# Design review of a minibinder against an HTH cro/C1-type domain-containing protein

The target was an HTH cro/C1-type domain-containing protein.

Target sequence: MALHTKVKEYREKAGLKQSELAELAHVRRETIVHLENGRYNPSLKLAMDIAKVFHVAVEKLFEFTED

Starting binder sequence: SEAAAIEAILEVAGRHDRLMLSIVERFDASTSKRRKRRLMRAARRFLRGAPGEERRYQRRYGPQSPRLASLVLLAFAFAMSNFRQFLKAAEAQ

Here is the predicted structure of the unmutated complex.
């Protein structure tokens, strides 16, 4: 089971830079960069904070697929 | 309440995060192969127990709403994925 994130897709649709999303989620820009590049999975708290920025349920941003 | 349930789920996720960080920090700081093997065993212990812990949280909170069931799933999936990633990297050393 693999974890996929749609954070980049939602961020770009919202017209936000990585730095702007980072500010809204109260993290460093590098955190958003690494998250979008698949370098690590966020904490659940960060995942929920990002979902709030986009006004979507957290399960829409983070999906699991079989692999 | 749903707010209290969300807080409980965030609490267990926080415990998972703190455990993972502690293991990674000690692993990276250690020059001892015996110490590194002990840390890898701790990560494997987490992975063995995580499905049972997830089932407990799902039984407690999952029936209350689809959102709570999803949050429990994500909390454990994030943690298990991170622990598996750690072990894959550690075993390659």
């Amino acid at each position: 089971m693999a974890l996929h994130t749609k954070v980049k897709e939602y961020r770009e649709k919202a017209g936000l830079k990585q730095s702007e999303l980072a500010e809204l989620a109260h993290v460093r820009r590098e955190t958003i960069v690494h998250l979008e590049n698949g370098r690590y999975n966020p904490s659940l708290k960060l995942a929920m904070d990002i979902a709030k920025v986009f006004h979507v349920a957290v399960e829409k941003l983070f999906e699991f697929t079989e692999d | 309440s749903e707010a209290a349930a969300i807080e409980a789920i965030l609490e267990v996720a926080g415990r998972h995060d703190r455990l993972m960080l502690s293991i990674v920090e000690r692993f990276d700081a250690s020059t001892s192969k015996r110490r590194k093997r002990r840390l890898m065993r701790a990560a494997r212990r987490f992975l063995r127990g995580a499905p049972g812990e997830e089932r407990r949280y799902q039984r407690r909170y999952g029936p209350q709403s689809p959102r709570l069931a999803s949050l429990v799933l994500l909390a454990f999936a994030f943690a298990m994925s991170n622990f598996r990633q750690f072990l894959k990297a550690a075993e390659a050393q």

All structures and binding effects described here were computed with a model rather than measured.

## Helices 1 and 3 around the target's Leu44

The first mutant combined A13V and L74F. In the starting design, Ala13 on binder helix 1 rested against the target's Leu44, and Leu74 on helix 3 lay against the target's Val58 and Phe64. The mutant's predicted affinity was far lower, and the starting design remained the incumbent. The model could not place this binder reliably, so there were no new contacts to read. Both mutations added bulk at the interface, which suggested crowding, but neither could be blamed alone.

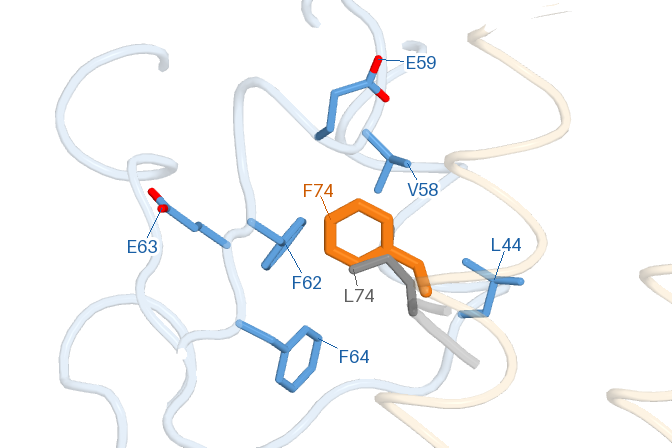
L74F, with the old side chain in gray, the new one in orange, and target residues including Val58, Phe62 and Phe64 in blue. Each close-up shows one of several predicted models, with close polar atoms joined by dashes; the text follows the consensus of the predictions, so the two can differ.

D17H replaced a helix 1 aspartate that only grazed the target's Ser43. In the model, it rendered the binder far stickier toward the target, and this mutant became the incumbent. His17 settled against the target's Pro42 and Ser43. The binder's Met20 and Val24 also reached target Tyr40, and its Leu71 reached target Leu44, although binder Ser81 lost a hydrogen bond to target Asn41. A largely neutral ring probably suited this target loop better than a short carboxylate, which offers little packing surface and is costly to remove from water.

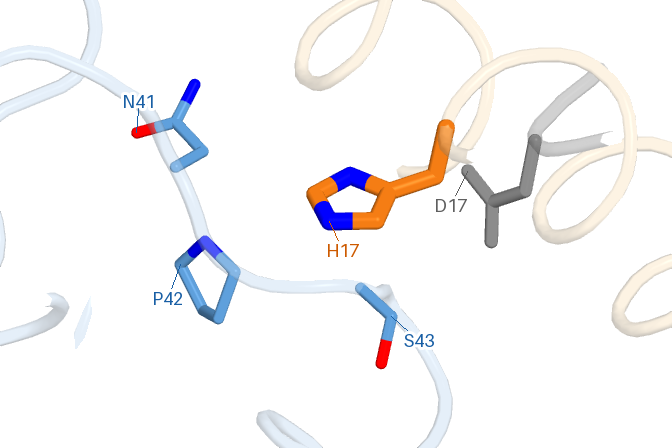
D17H beside the target's Asn41, Pro42 and Ser43.

A75Y put an aromatic ring on helix 3, where alanine had made only glancing contact with the target's Leu44. One would expect this mutant to bind more weakly than the incumbent, and it was set aside. Tyr75 touched that leucine just as lightly, while the backbone of binder Phe78 lost a hydrogen bond to target Asn41. The ring apparently added no useful packing and may have shifted the helix.

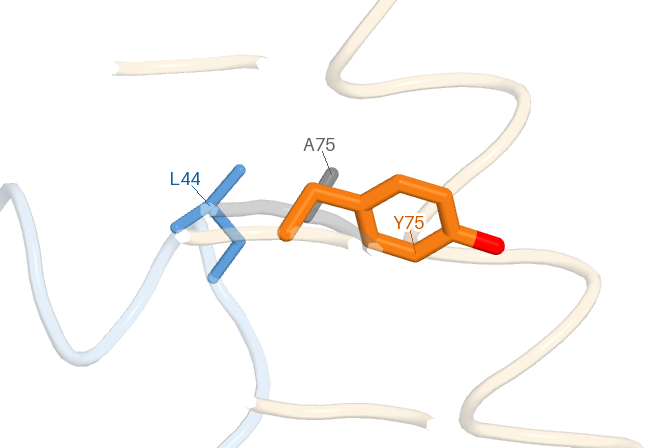
A75Y beside the target's Leu44.

L71W enlarged a helix 3 leucine that lay against the target's Leu44 and Met48. Predicted affinity was lower than the incumbent's, so leucine stayed. Trp71 kept the contact with target Met48 but lost the one with Leu44. The broad, rigid indole seemed less able than leucine to fit against both side chains of that target helix.

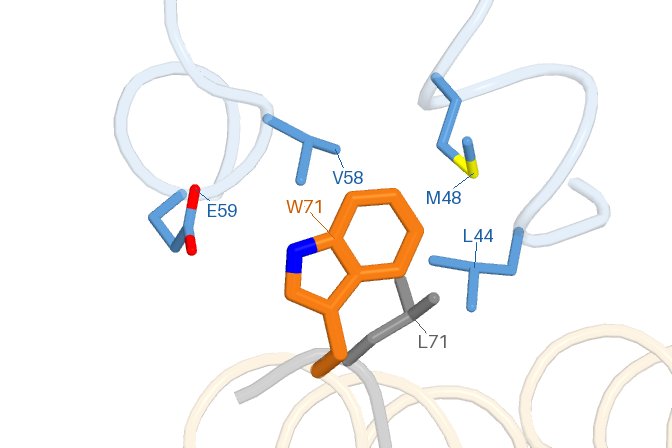
L71W with the target's Leu44, Met48, Val58 and Glu59.

H16Q changed a helix 1 histidine that had no consistent contact with the target. As modelled, it left the binder no more or less sticky, and it was not carried forward. Gln16 found no lasting partner either. Although it adjoined the binder's His17, this position probably faced away from the binding surface.

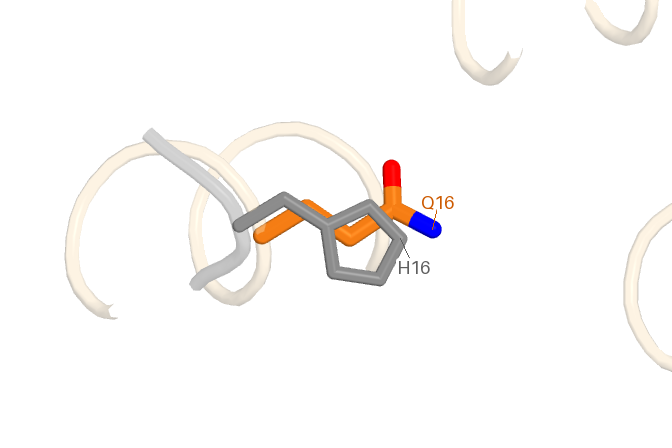
H16Q, with no target residue near enough to be drawn.

A75V returned to the binder alanine that brushed the target's Leu44. This mutant would be expected to bind far more weakly than the incumbent, and it was dropped. No dependable bound arrangement emerged. Size alone could not explain the result, since the larger tyrosine had done less harm. Valine branches right beside the backbone and is less favorable in helices than alanine, so it may have crowded a tight spot from which a tyrosine ring could partly swing away.

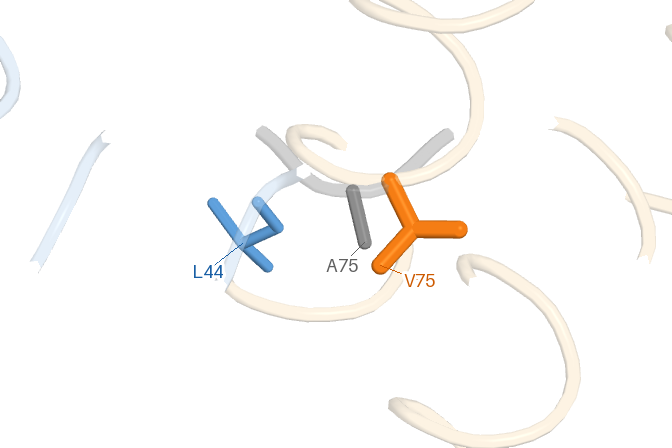
A75V next to the target's Leu44.

## The target's Tyr40 loop and the neighboring hydrophobic surface

Q85R altered a helix 3 glutamine that leaned on the target's Arg39 and Tyr40. Computed affinity was similar to that of the incumbent, which was retained. Arg85 stayed against target Tyr40 and formed hydrogen bonds to the target backbone at Leu3 and Arg39. The cost of ordering and partly desolvating a long, charged side chain may have cancelled whatever those bonds offered.

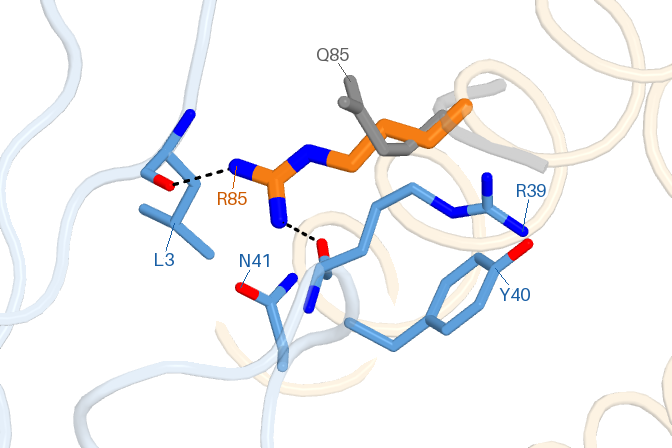
Q85R with the target's Leu3, Arg39, Tyr40 and Asn41.

The next mutant paired A13S with F78L. The binder's Ala13 touched target Leu44, while its Phe78 spread across the target's Leu3, Asn41, Pro42, Ser43, Leu44, Ala47 and Phe62 and made a backbone hydrogen bond to that asparagine. Together, the mutations were predicted to make the binder stickier, and both joined D17H in the incumbent.

Ser13 formed a hydrogen bond to the backbone of target Leu44, and Leu78 covered a smaller target patch made of Leu3, Asn41, Leu44 and Phe62. Binder Leu10 traded target Met48 for Lys45, and the target's Glu59 gained a hydrogen bond from binder Ser70 and packing from binder Leu74. The added hydroxyl, an easier fit at position 78, or both could have helped; this mutant did not separate them.

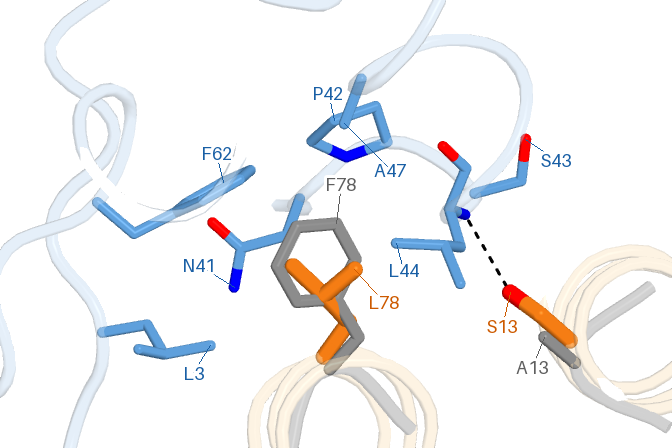
F78L and A13S among target residues including Leu3, Asn41, Leu44 and Phe62.

L74W replaced a binder leucine that now sat among the target's Leu44, Val58, Glu59 and Phe62. One would expect weaker binding from this mutant than from the incumbent, and it was not kept. Trp74 held on to the target's Glu59 and Phe62 and reached its Leu3 and Phe64, but left its Leu44 and Val58. Binder Ala77 also lost contact with target Phe64. The indole was probably too large for the leucine's niche and lay toward the target's strands instead.

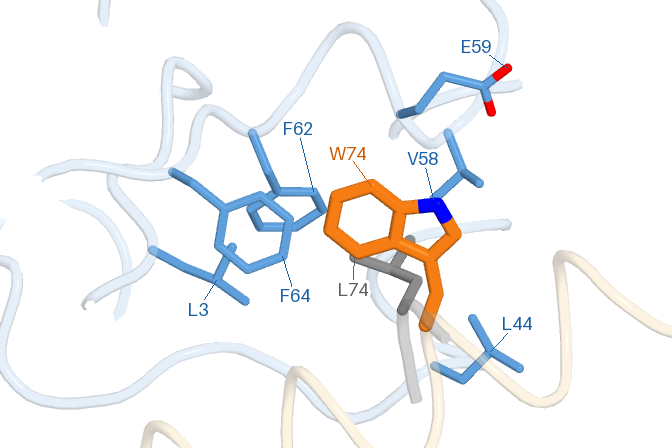
L74W with the target's Leu3, Leu44, Val58, Glu59, Phe62 and Phe64.

L10Y and F86W were made together. Leu10 on binder helix 1 contacted the target's Leu44 and Lys45, and Phe86 on helix 3 contacted the target's Tyr40. Predicted affinity was about the same, and the incumbent stood. Tyr10 kept the leucine's partners and added target Met48, whereas Trp86 had no stable contact.

Elsewhere, binder Leu21 and Leu71 gained target Tyr40 and Met48, respectively, and binder Asp28 formed a salt bridge with target Arg39. Binder Gln85 came away from target Arg39 and Tyr40, and binder Leu74 from target Glu59. Gains and losses may have balanced, though the effect of each mutation remained unknown.

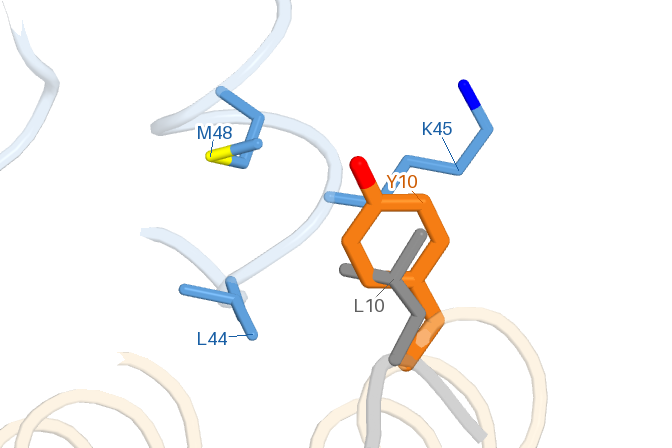
L10Y beside the target's Leu44, Lys45 and Met48.

L78A trimmed the binder leucine that met the target's Leu3, Asn41, Leu44 and Phe62. In the calculations, the binder was about as sticky as before, and the incumbent kept leucine. Ala78 only skimmed the target's Leu3, Asn41 and Pro42. The binder's His17 and Leu21 replaced its Val24 against target Tyr40, and binder Leu74 exchanged target Leu44 and Val58 for Phe64. This repacking may have made up for the missing side chain, suggesting that broad contact from position 78 was dispensable.

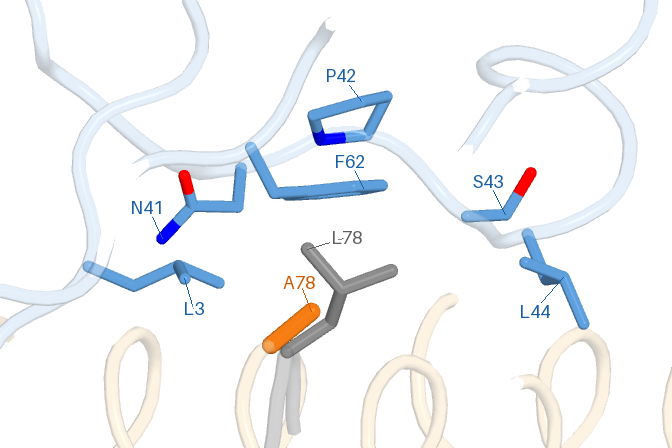
L78A with target residues including Leu3, Asn41, Pro42 and Phe62.

Q85I put a branched hydrophobic residue in place of the binder glutamine lying against the target's Arg39 and Tyr40. This mutant would be expected to bind more tightly than the incumbent, and it took over. Ile85 made only faint contact with the target loop from Gly38 to Asn41. The binder's His17 and Leu21 gained target Tyr40 as its Val24 and Phe86 lost it, and binder Leu74 left target Glu59. These contacts did not clearly explain the gain. Possibly isoleucine was cheaper to shield from water beside the loop than either glutamine or arginine.

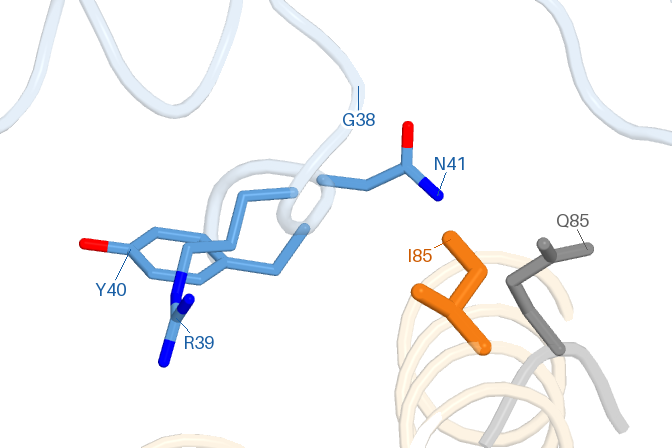
Q85I along the target's Gly38, Arg39, Tyr40 and Asn41.

## The binder's face toward target Tyr40 and Asn41, and its margins

V24Q was combined with L78V. The binder's Val24 just reached target Arg39, and its Leu78 rested on the target's Leu3, Asn41, Leu44 and Phe62. Modelled affinity was similar to the incumbent's, and neither mutation was adopted. Gln24 lightly touched target Arg39 and Tyr40. Val78 kept all the leucine's partners except target Leu44, and binder Leu10 regained target Met48. The result was consistent with position 78 accepting smaller aliphatic residues, although opposing effects of the two mutations could not be excluded.

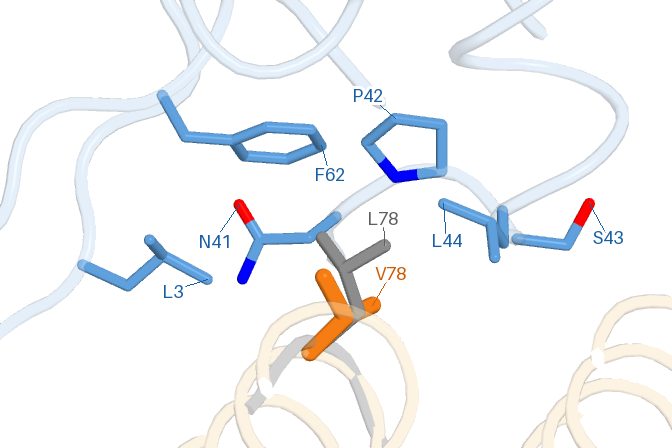
L78V with target residues including Leu3, Asn41, Leu44 and Phe62.

H16Q was then paired with V72I. Neither His16 on binder helix 1 nor Val72 on helix 3 had a persistent partner on the target. The pair made the binder neither more nor less sticky in the model, and the incumbent was unchanged. Gln16 and Ile72 likewise formed no lasting target contacts, which probably explained why these modest changes mattered so little.

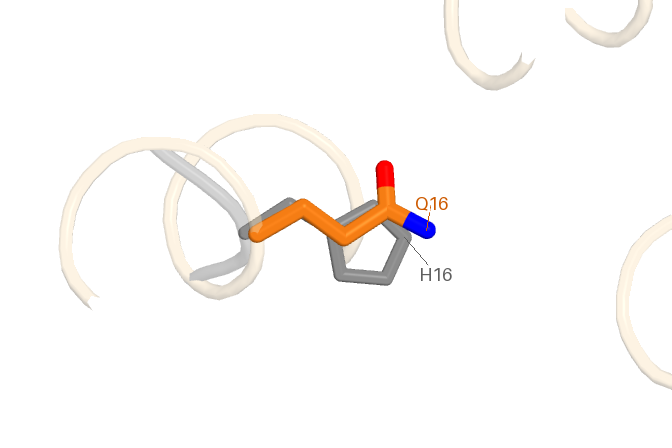
H16Q on the binder, with no target residue within drawing distance.

L78F restored the starting phenylalanine in place of the binder leucine that contacted the target's Leu3, Asn41, Leu44 and Phe62. One would expect this mutant to hold the target more weakly than the incumbent did, so Leu78 stayed. The ring added the target's Pro42, Ser43 and Ala47 to those contacts. However, the binder's His17 and Leu21 gave way to its Val24 at target Tyr40, binder Leu74 moved from target Phe62 to Phe64, and binder Ile85 settled on target Arg39.

Phenylalanine touched more of the target, but its bulk may have kept the rest of the interface from seating as well. This single mutation supported a contribution from F78L to the earlier paired gain, while leaving the role of A13S open.

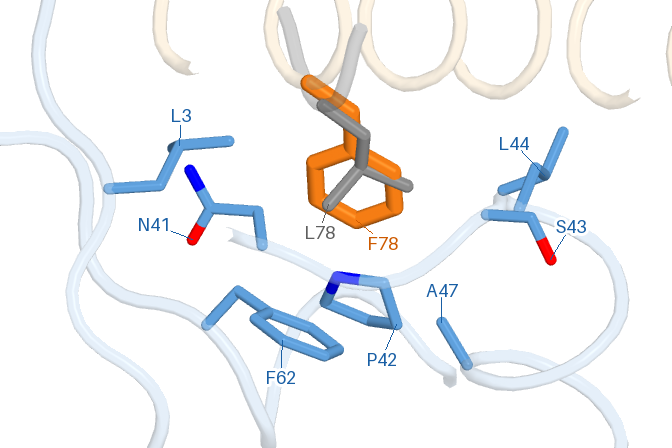
L78F among the target's Leu3, Asn41, Pro42, Ser43, Leu44, Ala47 and Phe62.

M20F changed a helix 1 methionine that lay against the target's Tyr40. Predicted affinity was similar to the incumbent's, and methionine was retained. Phe20 met the same tyrosine, while binder His17 lost its contact with it. One contact with the target's ring may simply have grown at the expense of another.

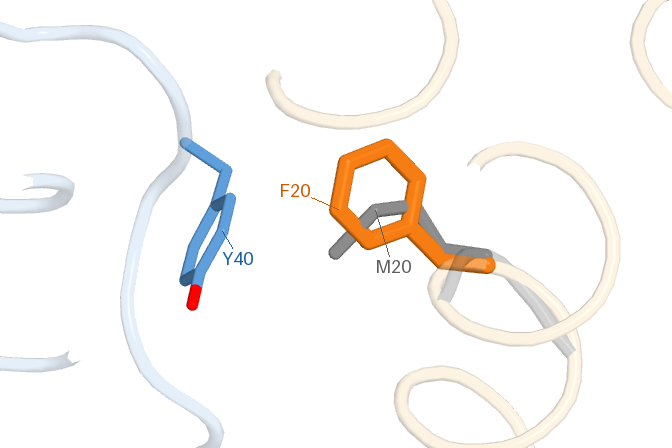
M20F beside the target's Tyr40.

## The interface as a whole

The best design in the series carried A13S, D17H, F78L and Q85I. It was predicted to bind far better than the starting design, and its interface was modelled with confidence.

Final binder sequence: SEAAAIEAILEVSGRHHRLMLSIVERFDASTSKRRKRRLMRAARRFLRGAPGEERRYQRRYGPQSPRLASLVLLAFALAMSNFRIFLKAAEAQ

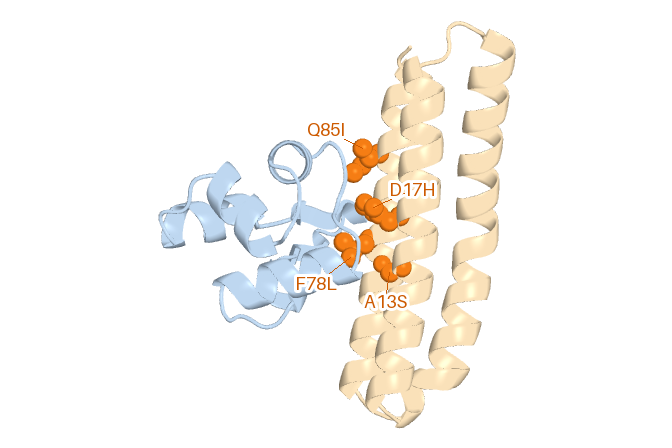
The whole final complex, with the target in pale blue, the binder in pale orange, and side chains that differ from the start as orange spheres.

Along the target's loop, the predictions favored histidine over aspartate at binder position 17, the clearest gain from a single mutation. Its ring lay against the target's Tyr40, Pro42 and Ser43, and it hydrogen-bonded to that serine's backbone. The binder's Met20 and Leu21 gave target Tyr40 hydrophobic cover, its Asp28 paired with target Arg39, and its Ser81 and Asn82 formed hydrogen bonds with target Asn41. Isoleucine was preferred to glutamine at binder position 85, where arginine's extra hydrogen bonds brought no advantage.

On the target's hydrophobic surface around Leu3, Leu44, Val58 and Phe62, the predictions favored modest aliphatic side chains: leucine at binder positions 71 and 74, alanine at 75, and leucine or a smaller residue at 78. The binder's Leu10 and Ala77 extended this packing, while its Ser13 and Ser70 added hydrogen bonds whose separate value was never tested. Binder positions 16 and 72 appeared to matter little. For predicted affinity, the residues to avoid were tryptophan at 71 or 74, valine or tyrosine at 75, phenylalanine at 78, and the combination of A13V with L74F.